The target is a response regulatory domain-containing protein from Alphaproteobacteria.

Target sequence: MSMILVVDDDPTVRMIAAEILTTAGHQVIEAADGDEALTLVAANAFDLVVLDMLMPNKDGLETIVELRRARPQIRILAISSGGRMDASQLLRMALVFGADETMAKPLRSEAFSEAVSRLLSRAGVEPDPKSVAAELSAAPGVRGRSF

Starting minibinder: HLSPEEEAEQQRRINIAIDLYRELKAERAKLDPGSEEHAGLYIMISYVLAALYGFLEQLPDNPDVQEFFRELN

Computed backbone of the complex, before any changes:
Amino acid sequence: MSMILVVDDDPTVRMIAAEILTTAGHQVIEAADGDEALTLVAANAFDLVVLDMLMPNKDGLETIVELRRARPQIRILAISSGGRMDASQLLRMALVFGADETMAKPLRSEAFSEAVSRLLSRAGVEPDPKSVAAELSAAPGVRGRSF
Amino acid sequence: HLSPEEEAEQQRRINIAIDLYRELKAERAKLDPGSEEHAGLYIMISYVLAALYGFLEQLPDNPDVQEFFRELN
């Protein structure tokens, strides 16, 4: 059982994703935009975020960056049907910015379930809890150093 | 600092970013400079460049990133 956040402004997509994931035995919380998603991530420990790349209030790319900064170990599945941008290019950009996997909408139950299972299966990855500083106040350069 | 798995992941992202940059630049060069599509691709290219600068900071000795920025000039 894992705790999963589904972020999409389309309530139908959220309902479909939640049904698939709860049937698979996961706990699902929903968010309608990136700001709500970041608030929830600050207050809860999620194993996976399913993130729509095109949302009206907050850029999906910006949300990925902030999620990775706040929760470096969280898994991110980026989804998109596209829009004014090609879906394939947008999803590849999501990978560049830190998404772990991508999937085009509409979500197909079998493929979506398999992708989620793959992302939640972290064999060989140490479950290392991180310090509070890494979770709450990480700045882009805090861990690295300039010359 | 990075584990071998983390380095492989970052390398994969670097490869995607470089390919995406080249693809977007080529597509944009075929468009009317006054079109909405031309302006939209500029924004996407800017995002990809920002990511590549981030990779340069994180992995300054990466040969693919170094070569990319040498060619950019």

The structures and binding effects described here, however plausible, are all predictions rather than measurements.

Round 1 tried A51M in the binder's second helix, where alanine rested against the target's Phe97. Carrying A51M, the binder was predicted to attach far less firmly than the starting design, the first baseline. No reliable pose emerged, perhaps because methionine needed more room than the spot allowed.

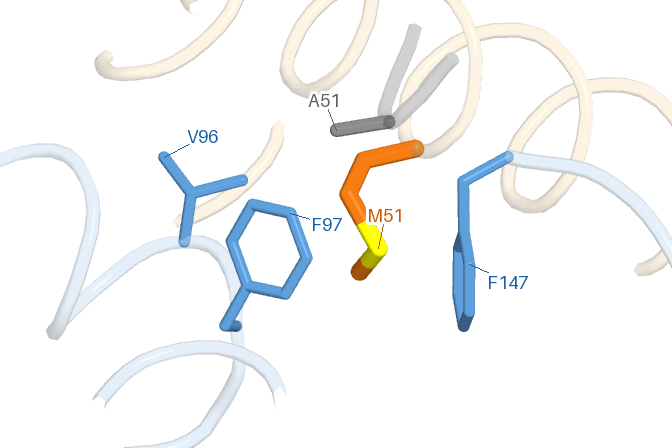
A51M near the target's Val96, Phe97 and Phe147, with the old side chain gray, the new one orange and target residues blue. These views use one predicted model apiece and draw its polar contacts as dashes; the text goes by what most predictions agree on, which may be fewer bonds.

Round 2 made M44D in the same helix, replacing a methionine that lay against the target's Met85, Gln89 and Met93. In this binder, the edit reduced predicted binding. The pose shifted, and aspartate kept Met85 and formed a salt bridge with the target's Arg84, which here apparently did not repay the lost packing.

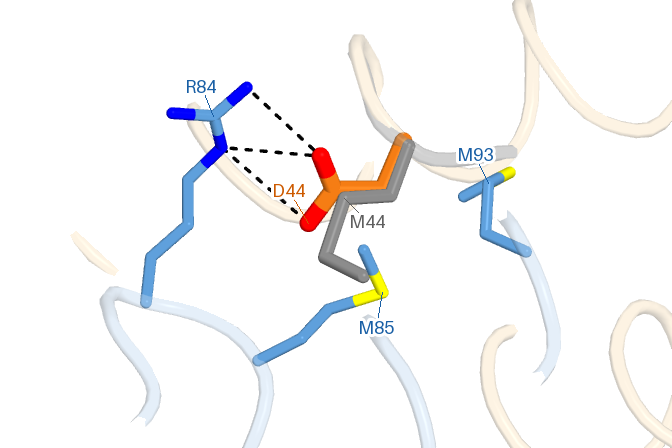
M44D with the target's Arg84, Met85 and Met93.

Round 3 tested S35D, at a binder loop serine with no steady target contact. One would expect this variant to bind much more tightly, and it became the baseline. Aspartate made no steady contact either, but the binder resettled. Its Leu41, Val48 and Leu52 gained the target's Arg84, Met85 and Val96, respectively, while a few other contacts lapsed. The benefit was presumably indirect.

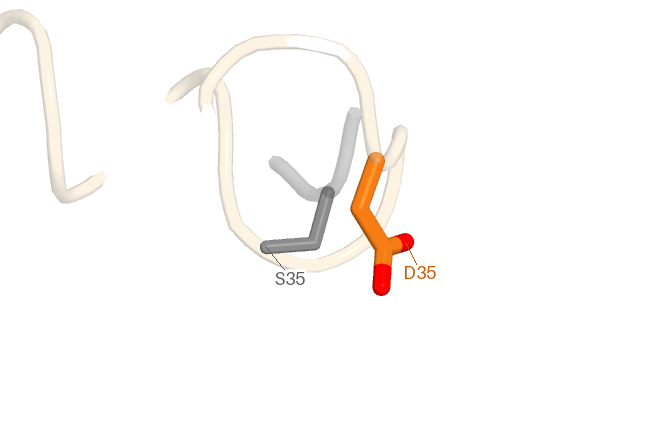
S35D, with no target residue close enough to draw.

Round 4 combined L20V, I45S and F55L. In the first helix, Leu20 touched the target's Gln89, Arg92 and Met93; in the second, Ile45 met its Met85, and Phe55 its Val96 and Phe97. The variant was a far weaker predicted binder than the baseline. It had no dependable pose, plausibly because three hydrophobic side chains shrank at once.

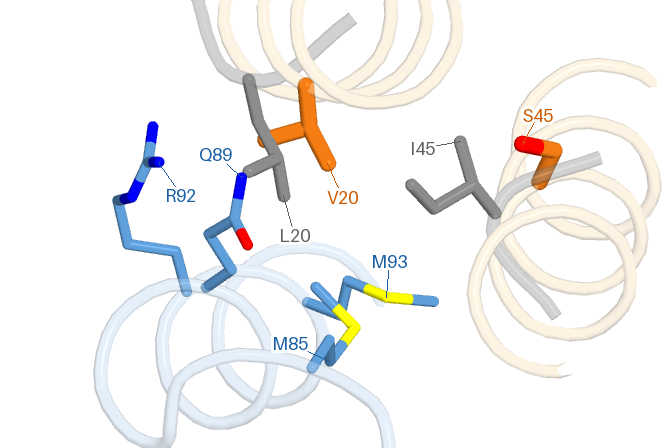
L20V and I45S with the target's Met85, Gln89, Arg92 and Met93.

Round 5 tried M44E, where the binder's methionine now touched the target's Leu54 and Met85. Here was the deal: modelled binding was far worse. No trustworthy pose was found. With the surrounding residues unchanged, a charge may have been a poor substitute for methionine's greasy contacts.

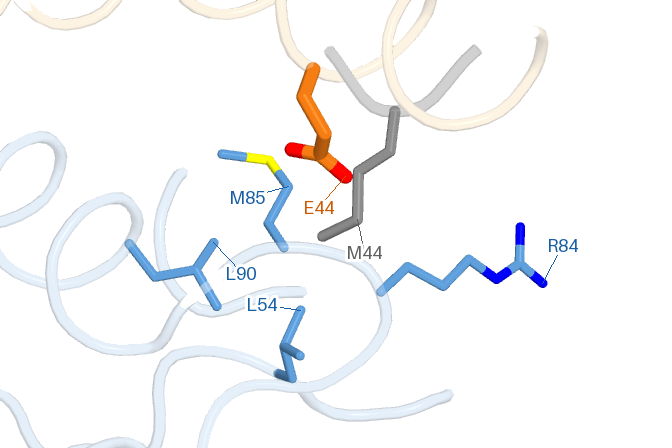
M44E with the target's Leu54, Arg84, Met85 and Leu90.

Round 6 made F55V, at the binder ring covering the target's Val96 and Phe97. With it, the binder was expected to hold on less firmly. In a shifted pose, valine kept Phe97 and reached the target's Val132 and Leu136, but lost Val96. It was probably too small to stand in for the ring.

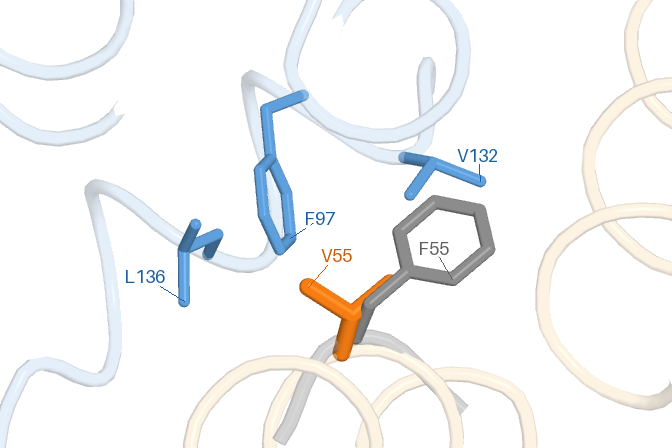
F55V with the target's Phe97, Val132 and Leu136.

Round 7 brought D19M, E23K and L24Y to the first helix. Asp19 grazed the target's Arg92, Glu23 made a salt bridge to that arginine and a hydrogen bond to the target's Gln89, and Leu24 leaned on its Met85 and Gln89. Together, the edits sharply reduced predicted binding. The pose was uncertain. Lysine facing arginine could have been repulsive, though no edit can be singled out.

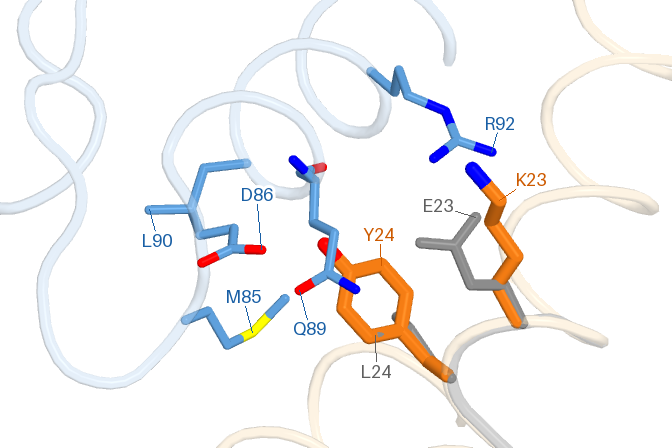
L24Y and E23K with the target's Met85, Gln89 and Arg92.

Round 8 tested L41I in the second helix, where leucine contacted the target's Arg84 and Met85. One would expect this variant to bind far more weakly than the baseline. Isoleucine made no steady contact, and the binder shifted, its Leu24 and Val48 losing Met85. Branching closer to the backbone may have cost the reach that leucine provided.

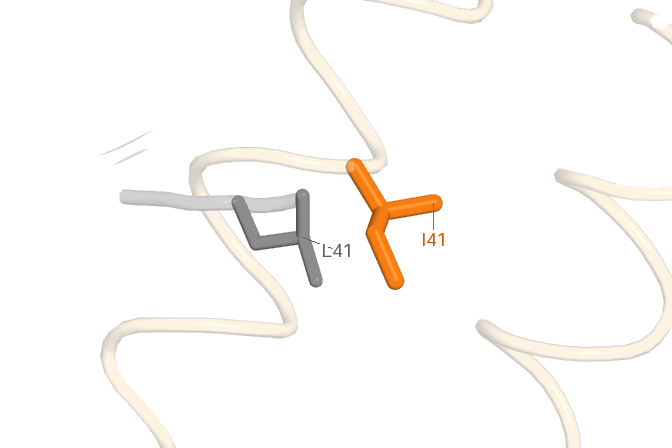
L41I, with no target residue near enough to show.

Round 9 tried R12T, at a first-helix arginine with no steady target contact. The variant was a much weaker binder in the prediction. Threonine made no steady contact either, yet the pose moved and the contacts gained in round 3 disappeared. Nothing at position 12 itself explained this.

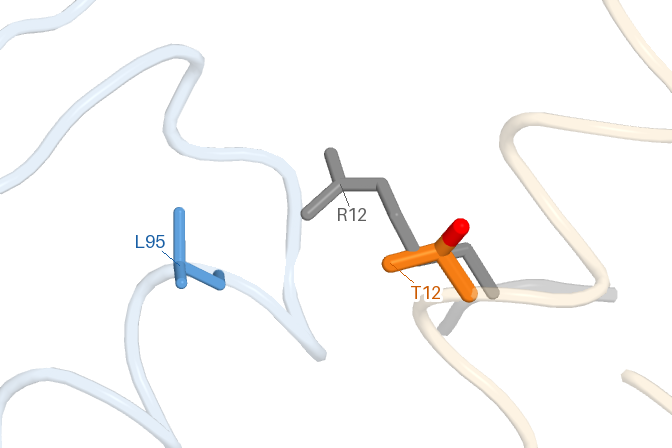
R12T near the target's Leu95.

Round 10 grouped E27D, L52I and F55Y. Glu27, in the first helix, hydrogen-bonded to the target's Gln89; Leu52, in the second, touched its Val96, and Phe55 its Val96 and Phe97. The upshot was far worse predicted binding. As the pose shifted, aspartate kept the hydrogen bond, but isoleucine lost steady contact and tyrosine only brushed Val96. Lost hydrophobic packing seemed the likeliest cause.

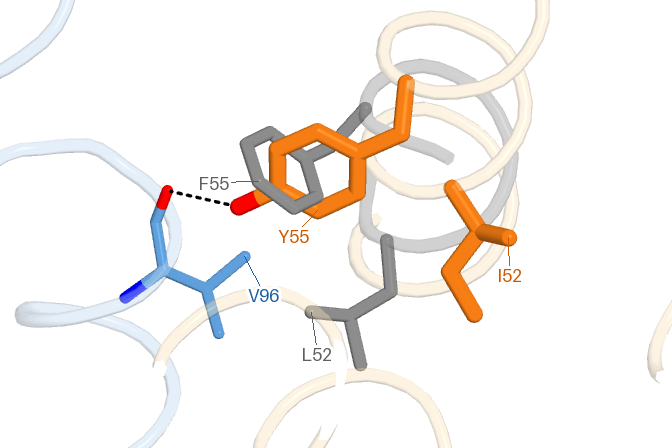
F55Y and L52I with the target's Val96.

Round 11 made Q58A, at a second-helix glutamine lacking steady target contact. Carrying it, the binder was predicted to attach about as firmly, and the baseline stayed. The pose shifted and alanine just skimmed the target's Ala134, suggesting that this side chain mattered little.

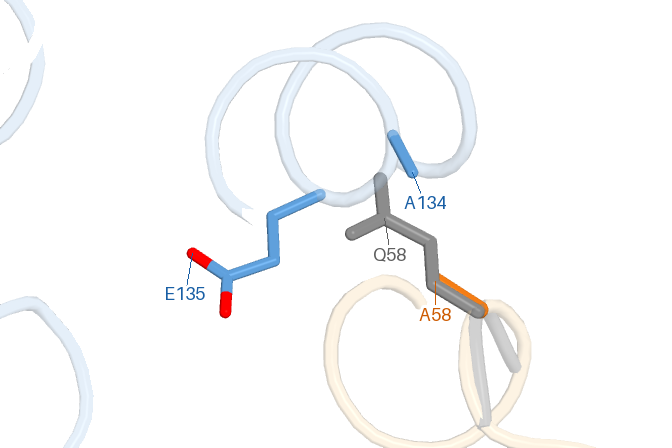
Q58A with the target's Ala134 and Glu135.

Round 12 tested F55Y alone, again changing the binder ring against the target's Val96 and Phe97. The edit greatly reduced modelled binding. The binder moved, and tyrosine lost Phe97 and scarcely reached Val96. Its hydroxyl probably suited this nonpolar patch poorly, and this edit could by itself have accounted for round 10.

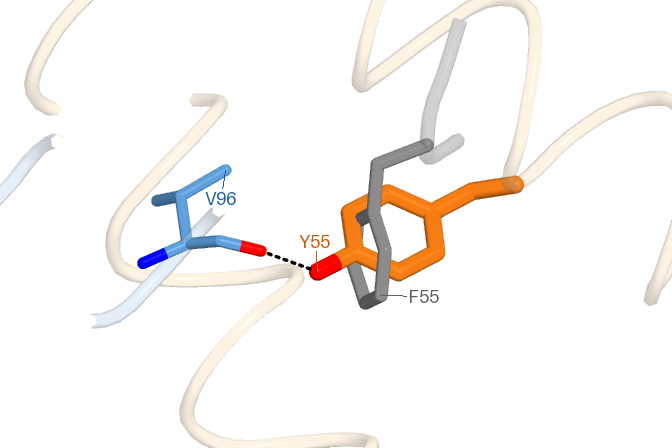
F55Y with the target's Val96.

Round 13 combined R13V, L24Q and Y47M. Arg13, in the first helix, hydrogen-bonded to the target's Leu95 backbone and lay against its Val96, while Leu24 touched its Met85 and Gln89. Tyr47, in the second, hydrogen-bonded to the target's Asp59 and touched its Leu61. One would expect far weaker binding from this variant. No credible pose resulted. Neither valine nor methionine could supply the old hydrogen bonds, a possible but unisolated cause.

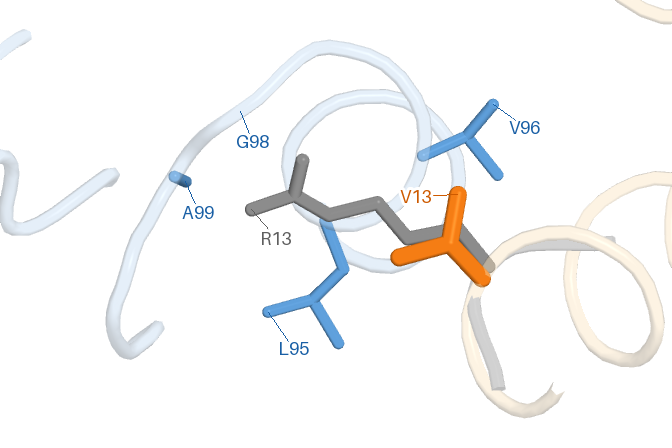
R13V with the target's Leu95, Val96, Gly98 and Ala99.

Round 14 tried L24I, where the binder's leucine met the target's Met85 and Gln89. The variant was about level with the baseline in predicted binding and was not kept. Isoleucine preserved both contacts, so similar hydrophobic bulk apparently sufficed. The shifted pose added contacts with the target's Glu135 and Phe147, to no evident benefit.

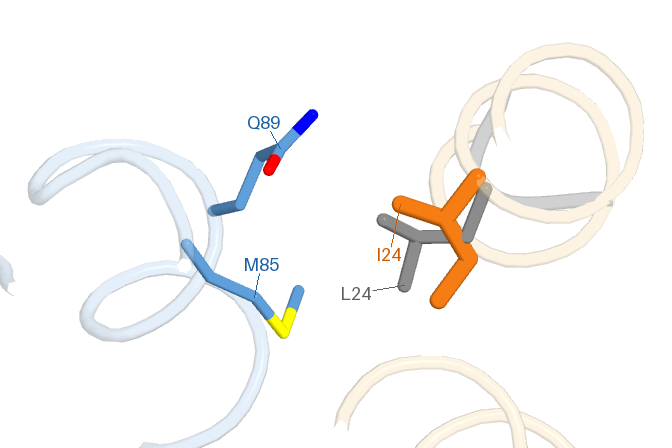
L24I with the target's Met85 and Gln89.

Round 15 joined R13K, L24I and L52F. The binder's Arg13 engaged the target's Leu95 and Val96, Leu24 its Met85 and Gln89, and Leu52 its Val96. As for the result, computed binding was far worse. No pose could be trusted. Since L24I alone was tolerated, suspicion fell on lysine's more limited hydrogen bonding, phenylalanine's bulk, or both.

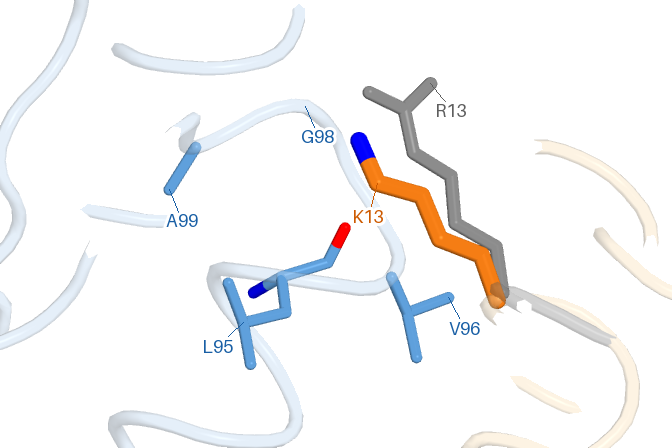
R13K with the target's Leu95, Val96, Gly98 and Ala99.

Round 16 made D19W, L41I and Y47R. The binder's Asp19 grazed the target's Arg92, Leu41 touched its Arg84 and Met85, and Tyr47 its Asp59 and Leu61. Carrying these, the binder was predicted to attach far less firmly. The pose was unresolved. L41I had been costly alone, so little could be concluded about the other two.

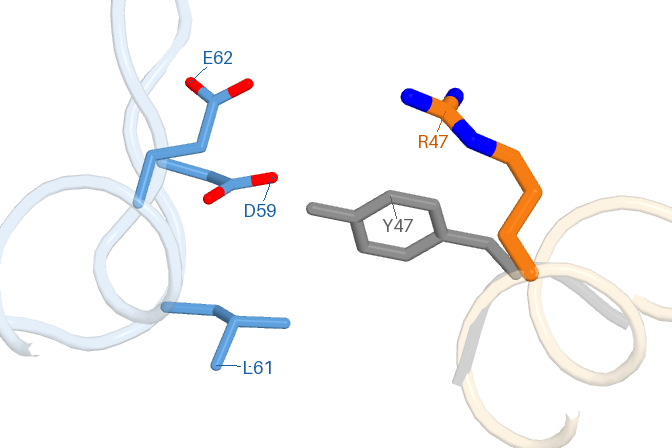
Y47R with the target's Asp59, Leu61 and Glu62.

Round 17 tested A17W in the first helix, where alanine sat against the target's Val96. The edit cut predicted binding steeply. No convincing pose remained, most likely because tryptophan could not fit where the helix ran so close to the target.

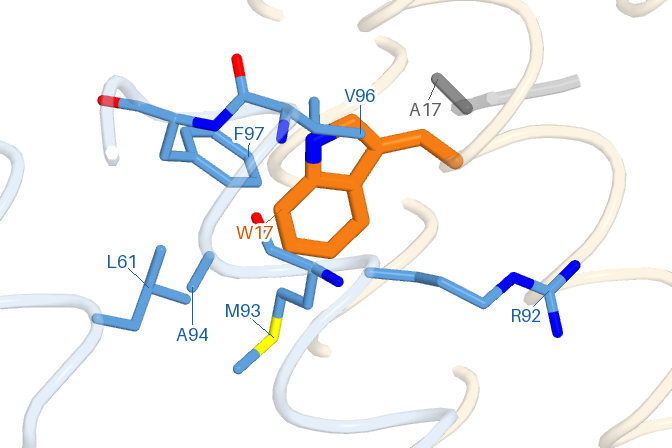
A17W with the target's Met93, Val96 and Phe97.

Round 18 tried R12H, at the binder arginine without steady target contact. One would expect this variant to bind much more weakly. Histidine also made no steady contact, and the shifted binder lost packing against the target's Arg84 and Met85. As with threonine, the result hinted at an indirect role for arginine in holding the pose.

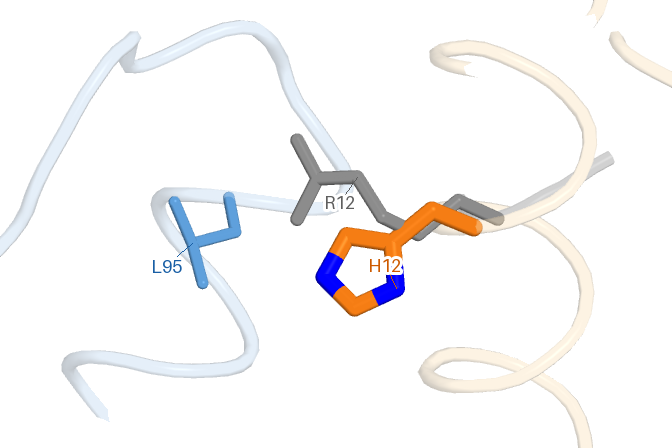
R12H near the target's Leu95.

Round 19 combined E5A, M44D and V48S. Glu5, in the first helix, had no steady target contact; in the second, Met44 touched the target's Leu54 and Met85, and Val48 its Met85 and Met93. The variant was a stronger predicted binder and became the baseline. Ala5 stayed out of contact, Asp44 touched Met85 and formed a salt bridge with the target's Arg84, and Ser48 kept valine's partners. The binder's Leu52 also gained Met93. M44D had hurt in round 2, so S35D or the accompanying edits may have let the salt bridge pay off, but no single edit could be credited.

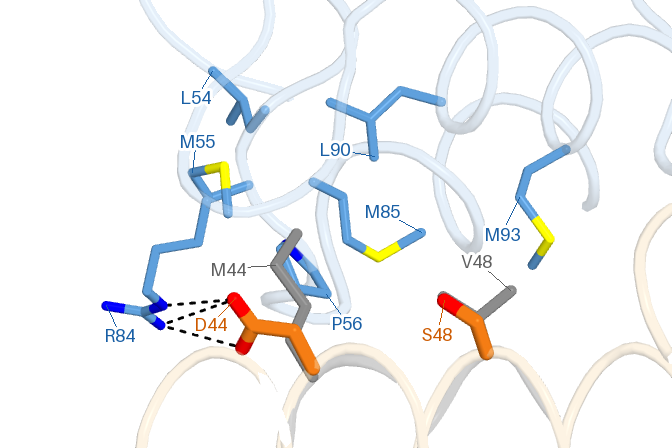
M44D and V48S with the target's Leu54, Arg84, Met85 and Met93.

That design was the best overall, carrying E5A, S35D, M44D and V48S, with a confidently modelled interface and far better predicted binding than the start.

Final sequence: HLSPAEEAEQQRRINIAIDLYRELKAERAKLDPGDEEHAGLYIDISYSLAALYGFLEQLPDNPDVQEFFRELN

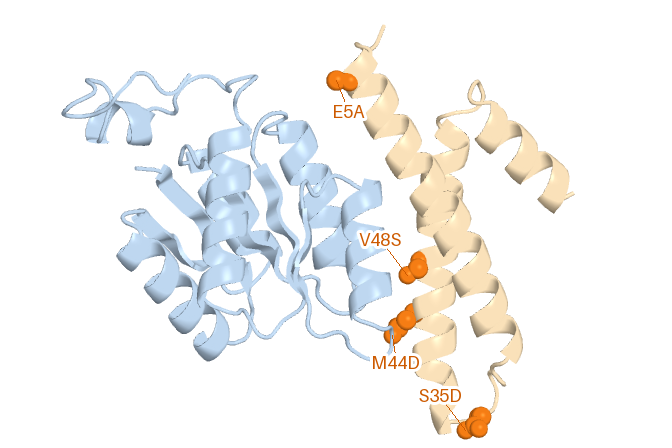
The final complex, with the target pale blue, the binder pale orange and side chains that differ from the start as orange spheres.

The predictions favor a binder that covers the target's Met85, Met93, Val96 and Phe97 with closely fitted hydrophobic side chains. On the binder, that means phenylalanine at 55, leucine at 41, leucine or isoleucine at 24 and small alanines at 17 and 51. The binder's Ile16, Leu20, Ile45 and Leu52 complete the packing, though none was tested alone.

Around that core, the best model pairs the binder's Arg13 with the target's Leu95 backbone, Glu23 with its Arg92, and Glu23 and Glu27 with its Gln89. The binder's Asp44, facing the target's Arg84, was favored only alongside Ala5, Asp35 and Ser48. Away from direct contact, the predictions favor keeping the binder's Asp35 and Arg12. They argue against bulk at 17 or 51, valine or tyrosine at 55, isoleucine at 41 and an acid at 44 introduced on its own.